# Tuning a minibinder against ribosomal protein eL20

The target is eL20, a protein of the large ribosomal subunit in the archaeon Saccharolobus solfataricus.

Target sequence: MSGIKFYLVKGTALFGESHYPEKRKFVKIVRALNEKQAIEYVYSHFGSKNKIKRYNIKIEQISEIKEEEIPDRRIRELAKVDKIIM

The binding site centres on a target strand running from Arg24 to Arg31, with a neighbouring surface around Ile70, Pro71, Arg73 and Arg76.

Starting binder sequence: PPIAIIVTEAVVEADGDRHLAARYIRRELGPGVELREARLEGHPDGSYTATADLLIDGIEWMITLED

The two are predicted to dock like this:
């Protein structure tokens, strides 16, 4: 799909709201069609994985990253013995 | 290149091994960065999620690459 891009989403989120609240900085690099989708992914992911409410997530920066800046992990994995193949 | 890319690349190269990833990160970014936790979760389709919890000059960050 030619429209999918990588986005770097930076911000802060409140972890452990009801017990040991802690604001932590985050960066999430995600595949998305556009900035809006990337932002919604970040909200949804924090909500499902960390139980963080949307109002406790502040998006501070979003930028597009070129695919060639993403490391080619498949070539690197093949050049190293990563794990016992089979 | 963004610090987030350097960090997540280190986690991938180390196959989620925190000690090895920390050595890579220290070499690339210097002593002001301390890796607290590293995780690499592989998916059946060959994609992965790389996560790092680290301190940068005493400030706590969670950095994730969703491939």

This 67-residue binder pairs its third strand with the target strand and rests its first helix alongside. Each round mutates the template, meaning the best binder so far. All structures and changes in binding are computed, and none has been checked by experiment.

## Round 1: Ala4 to Ile, Glu9 to Phe

Do larger hydrophobic residues suit the first helix?

Prediction: The pair ranks far lower. Ala4 sits against target Val27, while Glu9 touches target Pro71 and forms a salt bridge with Arg76. The mutant cannot be placed reliably, and neither mutation can be blamed alone.

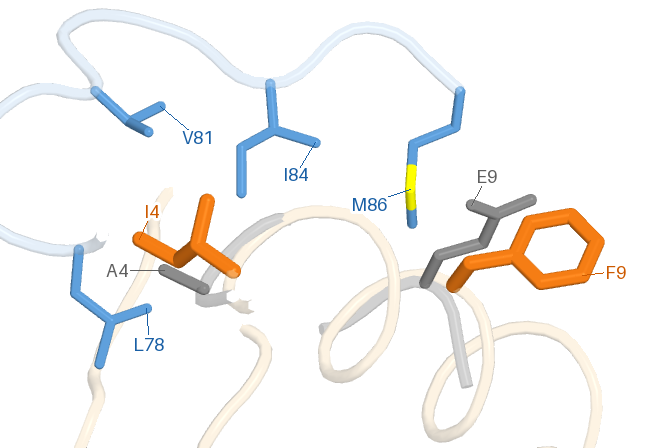
Ala4 to Ile and Glu9 to Phe, with the old binder overlaid on the new pose, old side chains gray, new ones orange, and target Leu78, Val81, Ile84 and Met86 blue. Only one of the repeated predictions is pictured each time, with dashes for its possible hydrogen bonds; only those that persist from model to model count as bonds in the text.

## Round 2: Asp67 to Asn

What happens when the last side chain loses its charge?

Prediction: Predicted affinity increases, and this becomes the template. A salt bridge to target Arg31 gives way to a hydrogen bond, and Asn67 also meets target Phe6, Ile70 and the Pro71 backbone. A neutral amide probably suits this partly hydrophobic corner better.

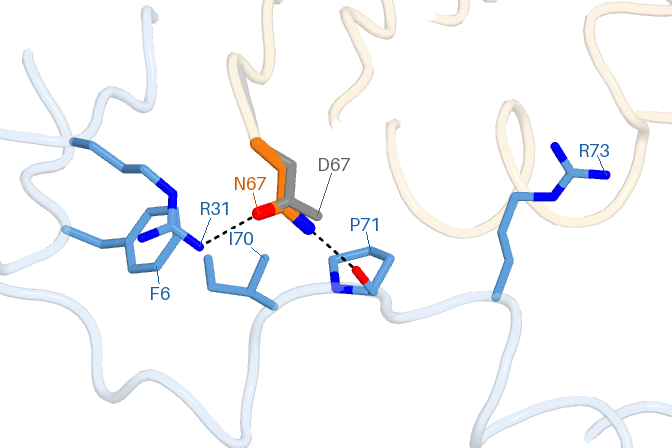
Asp67 to Asn, with target Phe6, Arg31, Ile70 and Pro71.

## Round 3: Met62 to Val

Can a shorter, branched residue serve in the third strand?

Prediction: Valine is predicted to impair binding severely. Met62 lies against target Phe15 while its backbone pairs with target Lys25 and Val27. No dependable binding arrangement emerges with valine, which may lack the necessary reach.

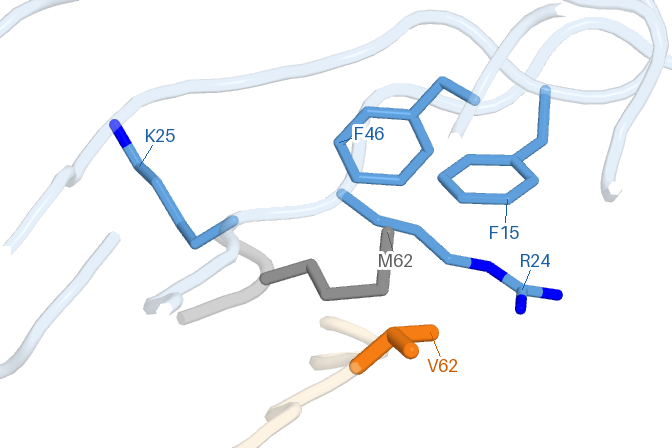
Met62 to Val, with target Phe15, Arg24, Lys25 and Phe46.

## Round 4: Leu65 to Met

Does a more flexible side chain fit further along that strand?

Prediction: It ranks far lower. Leu65 touches target Ile29, Ile70 and Pro71, whereas methionine keeps only Ile29 and the binder shifts. Leucine's branched shape seems to tie the two parts of the site together.

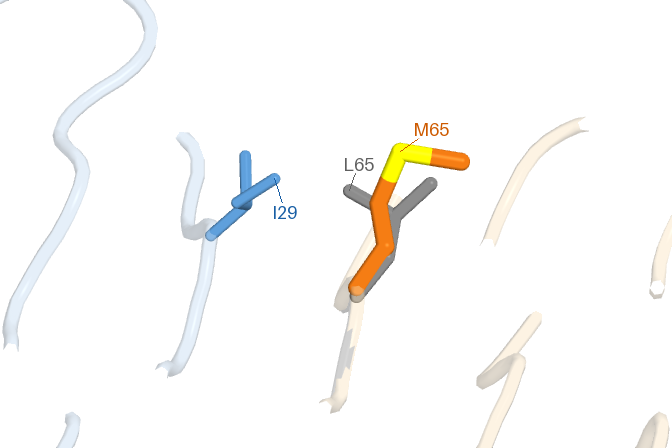
Leu65 to Met beside target Ile29, with the old binder overlaid on the new pose.

## Round 5: Arg27 to Tyr

How does an aromatic ring fare in the second helix?

Prediction: The mutant is predicted to bind worse. Neither residue contacts the target consistently, so the cause is unclear. Elsewhere, the salt bridge with target Arg76 passes from binder Glu13 to Asp15.

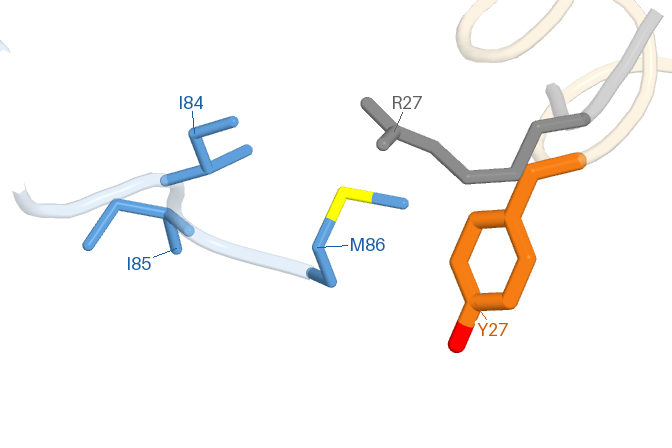
Arg27 to Tyr, with target Ile84, Ile85 and Met86.

## Round 6: Glu13 to Leu

Does the first helix need this acid?

Prediction: Predicted affinity is essentially unchanged, so the template stays. Leucine trades a salt bridge with target Arg76 for contact with target Ile75. Binder Asp15 picks up Arg76, which may compensate.

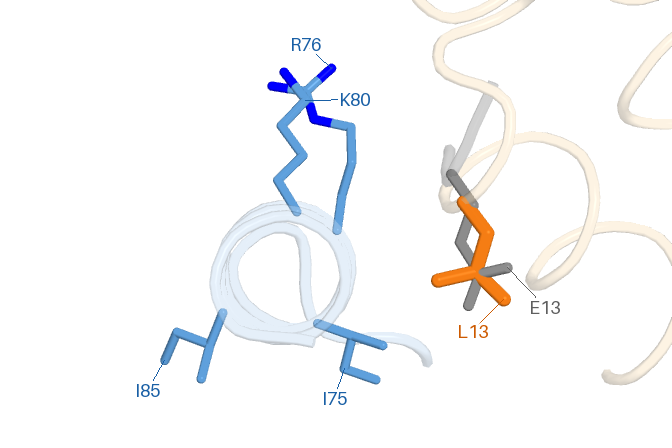
Glu13 to Leu, with target Ile75, Arg76, Lys80 and Ile85.

## Round 7: Asn67 to Trp

Is there room for a large ring at the binder's end?

Prediction: Predicted affinity decreases sharply. Asn67 combines packing with hydrogen bonds to target Arg31 and the Pro71 backbone. With tryptophan the binder's position becomes uncertain, suggesting that this corner prefers something small and polar.

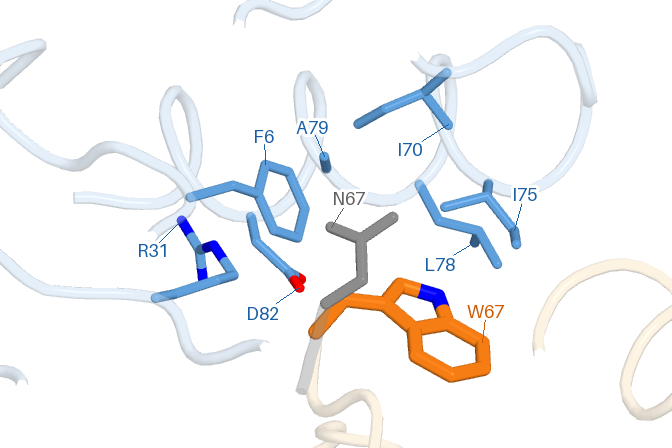
Asn67 to Trp, with target Phe6, Arg31, Ile70 and Ile75.

## Round 8: Thr8 to Leu

What does a greasier side chain do midway along the first helix?

Prediction: It ranks slightly lower. Thr8 only grazes target Pro71, while leucine reaches target Ile29. Losses nearby, including binder Glu9 against target Pro71, may outweigh that gain.

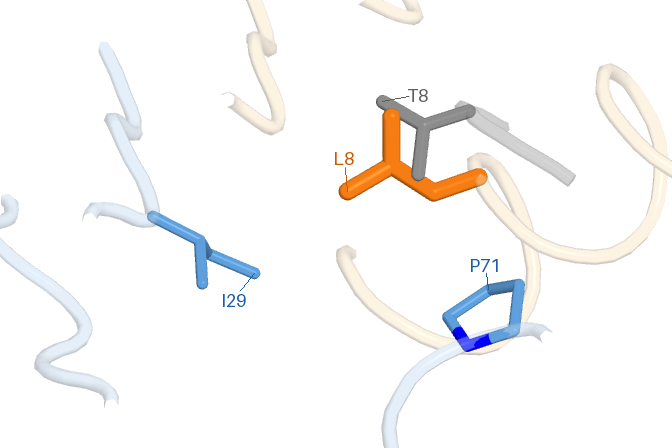
Thr8 to Leu, with target Ile29 and Pro71.

## Round 9: Ile5 to Arg

Can a positive charge sit early in the first helix?

Prediction: This variant is predicted to bind far worse. Ile5 rests on target Ile29, and the arginine version has no trustworthy placement. Putting a charge against that hydrophobic surface is probably costly.

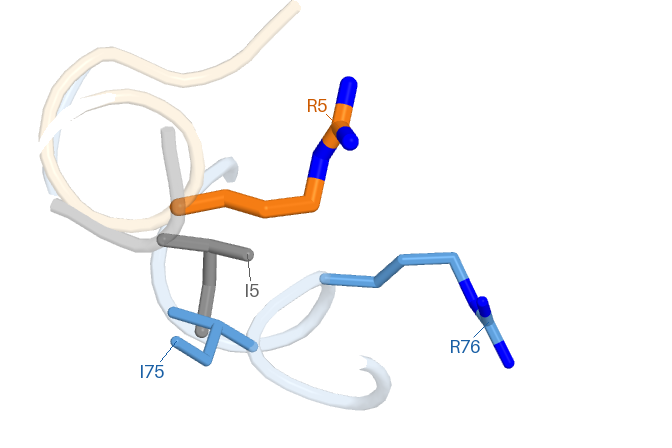
Ile5 to Arg near target Ile75 and Arg76, with the old binder overlaid on the new pose.

## Round 10: Gly42 to Asp

What does adding an acid to the first strand do?

Prediction: It is predicted to improve binding slightly and joins the template. Glycine makes no lasting target contact, whereas aspartate forms a salt bridge with target Arg73, the likely source of the gain.

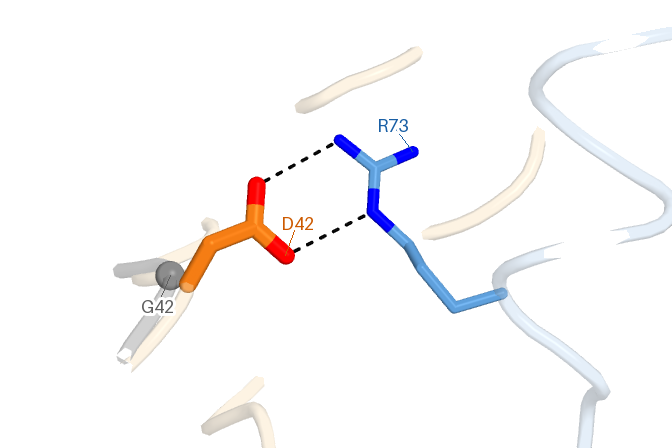
Gly42 to Asp, with target Arg73.

## Round 11: Arg27 to Ile

Does a branched hydrophobic residue suit the second helix?

Prediction: It ranks far lower. The complex cannot be modelled with confidence, although Arg27 has no regular target partner to lose. Since tyrosine also ranks lower, arginine may support the binder's own fold.

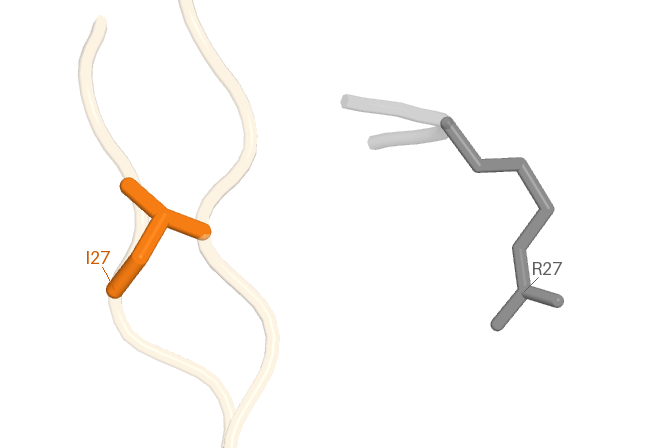
Arg27 to Ile, with the old binder overlaid on the new pose.

## Round 12: Trp61 to Leu

Can leucine replace the third strand's large ring?

Prediction: The swap is predicted to impair binding. Leucine keeps target Lys25, Phe26 and Val27 but loses Lys10, and neighbouring strand contacts also drop away. Tryptophan's broad face may steady this stretch.

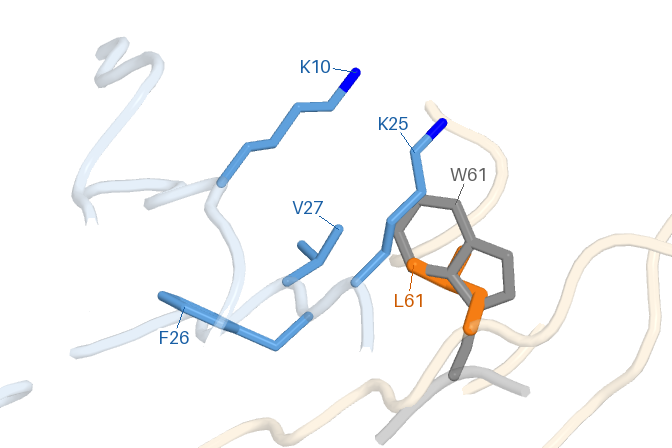
Trp61 to Leu, with target Lys10, Lys25, Phe26 and Val27.

## Round 13: Glu66 to Lys, Asn67 to Asp

What if the charges at the binder's end are rearranged?

Prediction: Predicted affinity decreases steeply. In the template, Glu66 hydrogen-bonds to target Tyr41 and His45, and Asn67 touches target Phe6 and Ile70. The mutant finds no convincing fit. Asp67 is tolerated in the starting binder, casting suspicion on lysine, but that mutation is not tested alone.

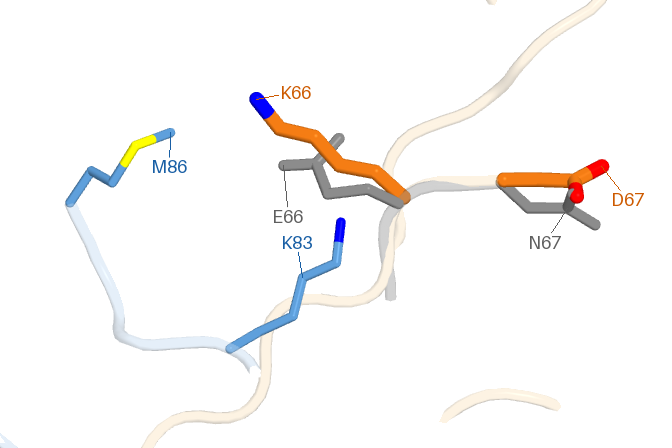
Glu66 to Lys and Asn67 to Asp near target Lys83 and Met86, with the old binder overlaid on the new pose.

## Round 14: Ala10 to Leu

Does extra bulk matter at this first-helix position?

Prediction: The two rank about level, and the template keeps alanine. Neither side chain engages the target persistently, which probably explains the indifference.

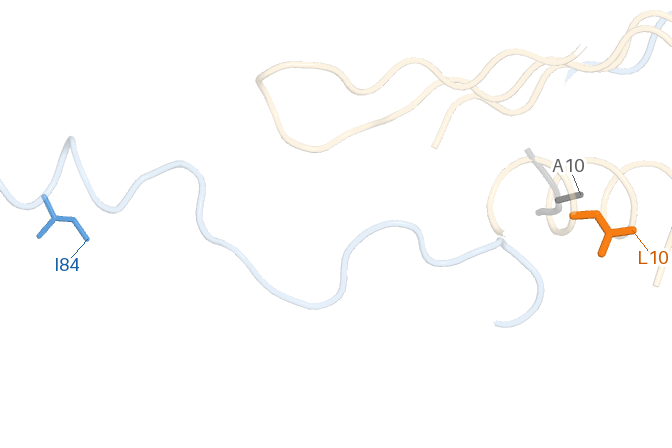
Ala10 to Leu, with target Ile84.

## Round 15: Tyr24 to Phe

Does the second helix need this hydroxyl?

Prediction: Predicted binding hardly moves, and tyrosine stays. It has no stable target contact, and phenylalanine merely brushes target Asp82, so the hydroxyl seems to matter little to the interface.

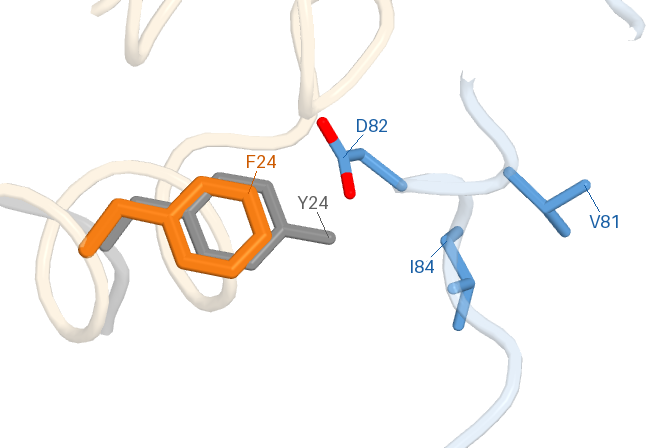
Tyr24 to Phe, with target Val81, Asp82 and Ile84.

## Round 16: Asp42 to Trp

Can a ring stand in for this first-strand acid?

Prediction: It is predicted to bind about equally well, and the template retains aspartate. Tryptophan replaces the salt bridge to target Arg73 with packing against Arg73 and Arg74. Arginine offers both a charge and a flat surface, and either appears usable.

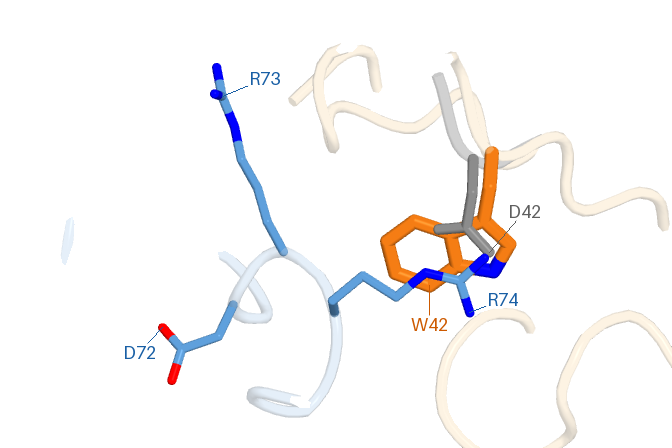
Asp42 to Trp, with target Asp72, Arg73 and Arg74.

## Round 17: Glu9 to Arg, Glu66 to His

What follows from replacing acids in both the first helix and the third strand?

Prediction: The pair ranks slightly higher and becomes the template. Arg9 keeps contact with target Pro71 and adds a hydrogen bond to the backbone of target Glu69. His66 retains target Ile29 and Val30, but gives up hydrogen bonds to Tyr41 and His45 and leans against His45 instead. The two contributions cannot be separated.

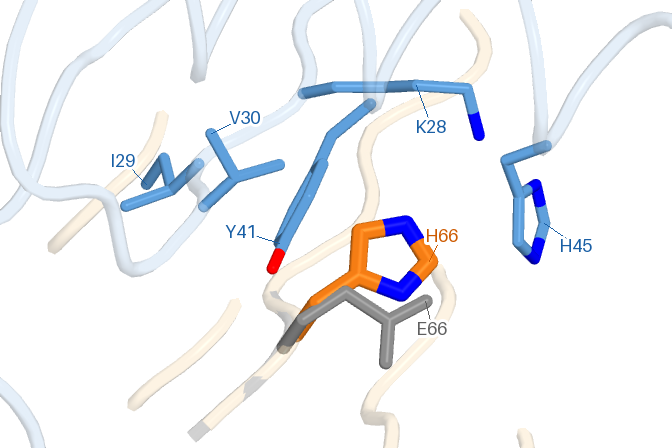
Glu66 to His, with target Ile29, Val30, Tyr41 and His45.

## The resulting design

The best design carries Glu9 to Arg, Gly42 to Asp, Glu66 to His and Asp67 to Asn. It ranks far higher than the start, and its interface is predicted with confidence.

Final sequence: PPIAIIVTRAVVEADGDRHLAARYIRRELGPGVELREARLEDHPDGSYTATADLLIDGIEWMITLHN

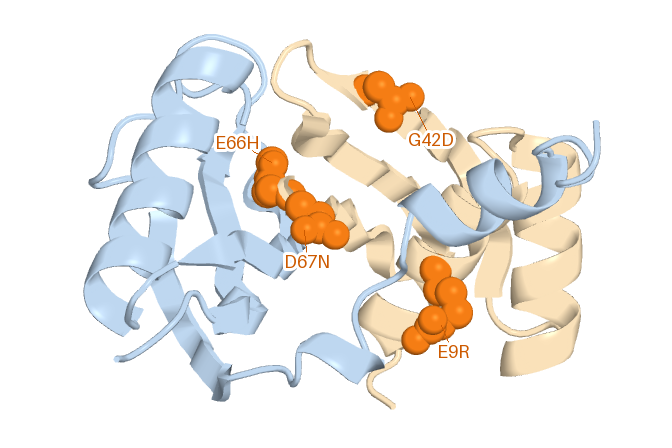
The final complex, with the target pale blue, the binder pale orange and side chains that differ from the start as orange spheres.

## What eL20 wants from a binder

The predictions favor a binder strand whose backbone pairs with target Lys25, Val27 and Ile29, supported by hydrophobic side chains of particular shapes. On the binder, these are a broad Trp61, a long Met62 reaching target Phe15, and a branched Leu65 spanning target Ile29, Ile70 and Pro71. Binder Ile5 adds hydrophobic cover from the helix.

Around that core, they favor a small, neutral, polar residue at binder position 67 and, more mildly, an acid or large ring at 42 to engage target Arg73. Binder Arg9 and His66 bring a slight predicted gain together.

The predictions argue against shrinking or reshaping the hydrophobic core, putting arginine at binder position 5, placing a bulky ring at 67, or swapping binder Arg27 for a hydrophobic residue, even though it makes no consistent contact with the target.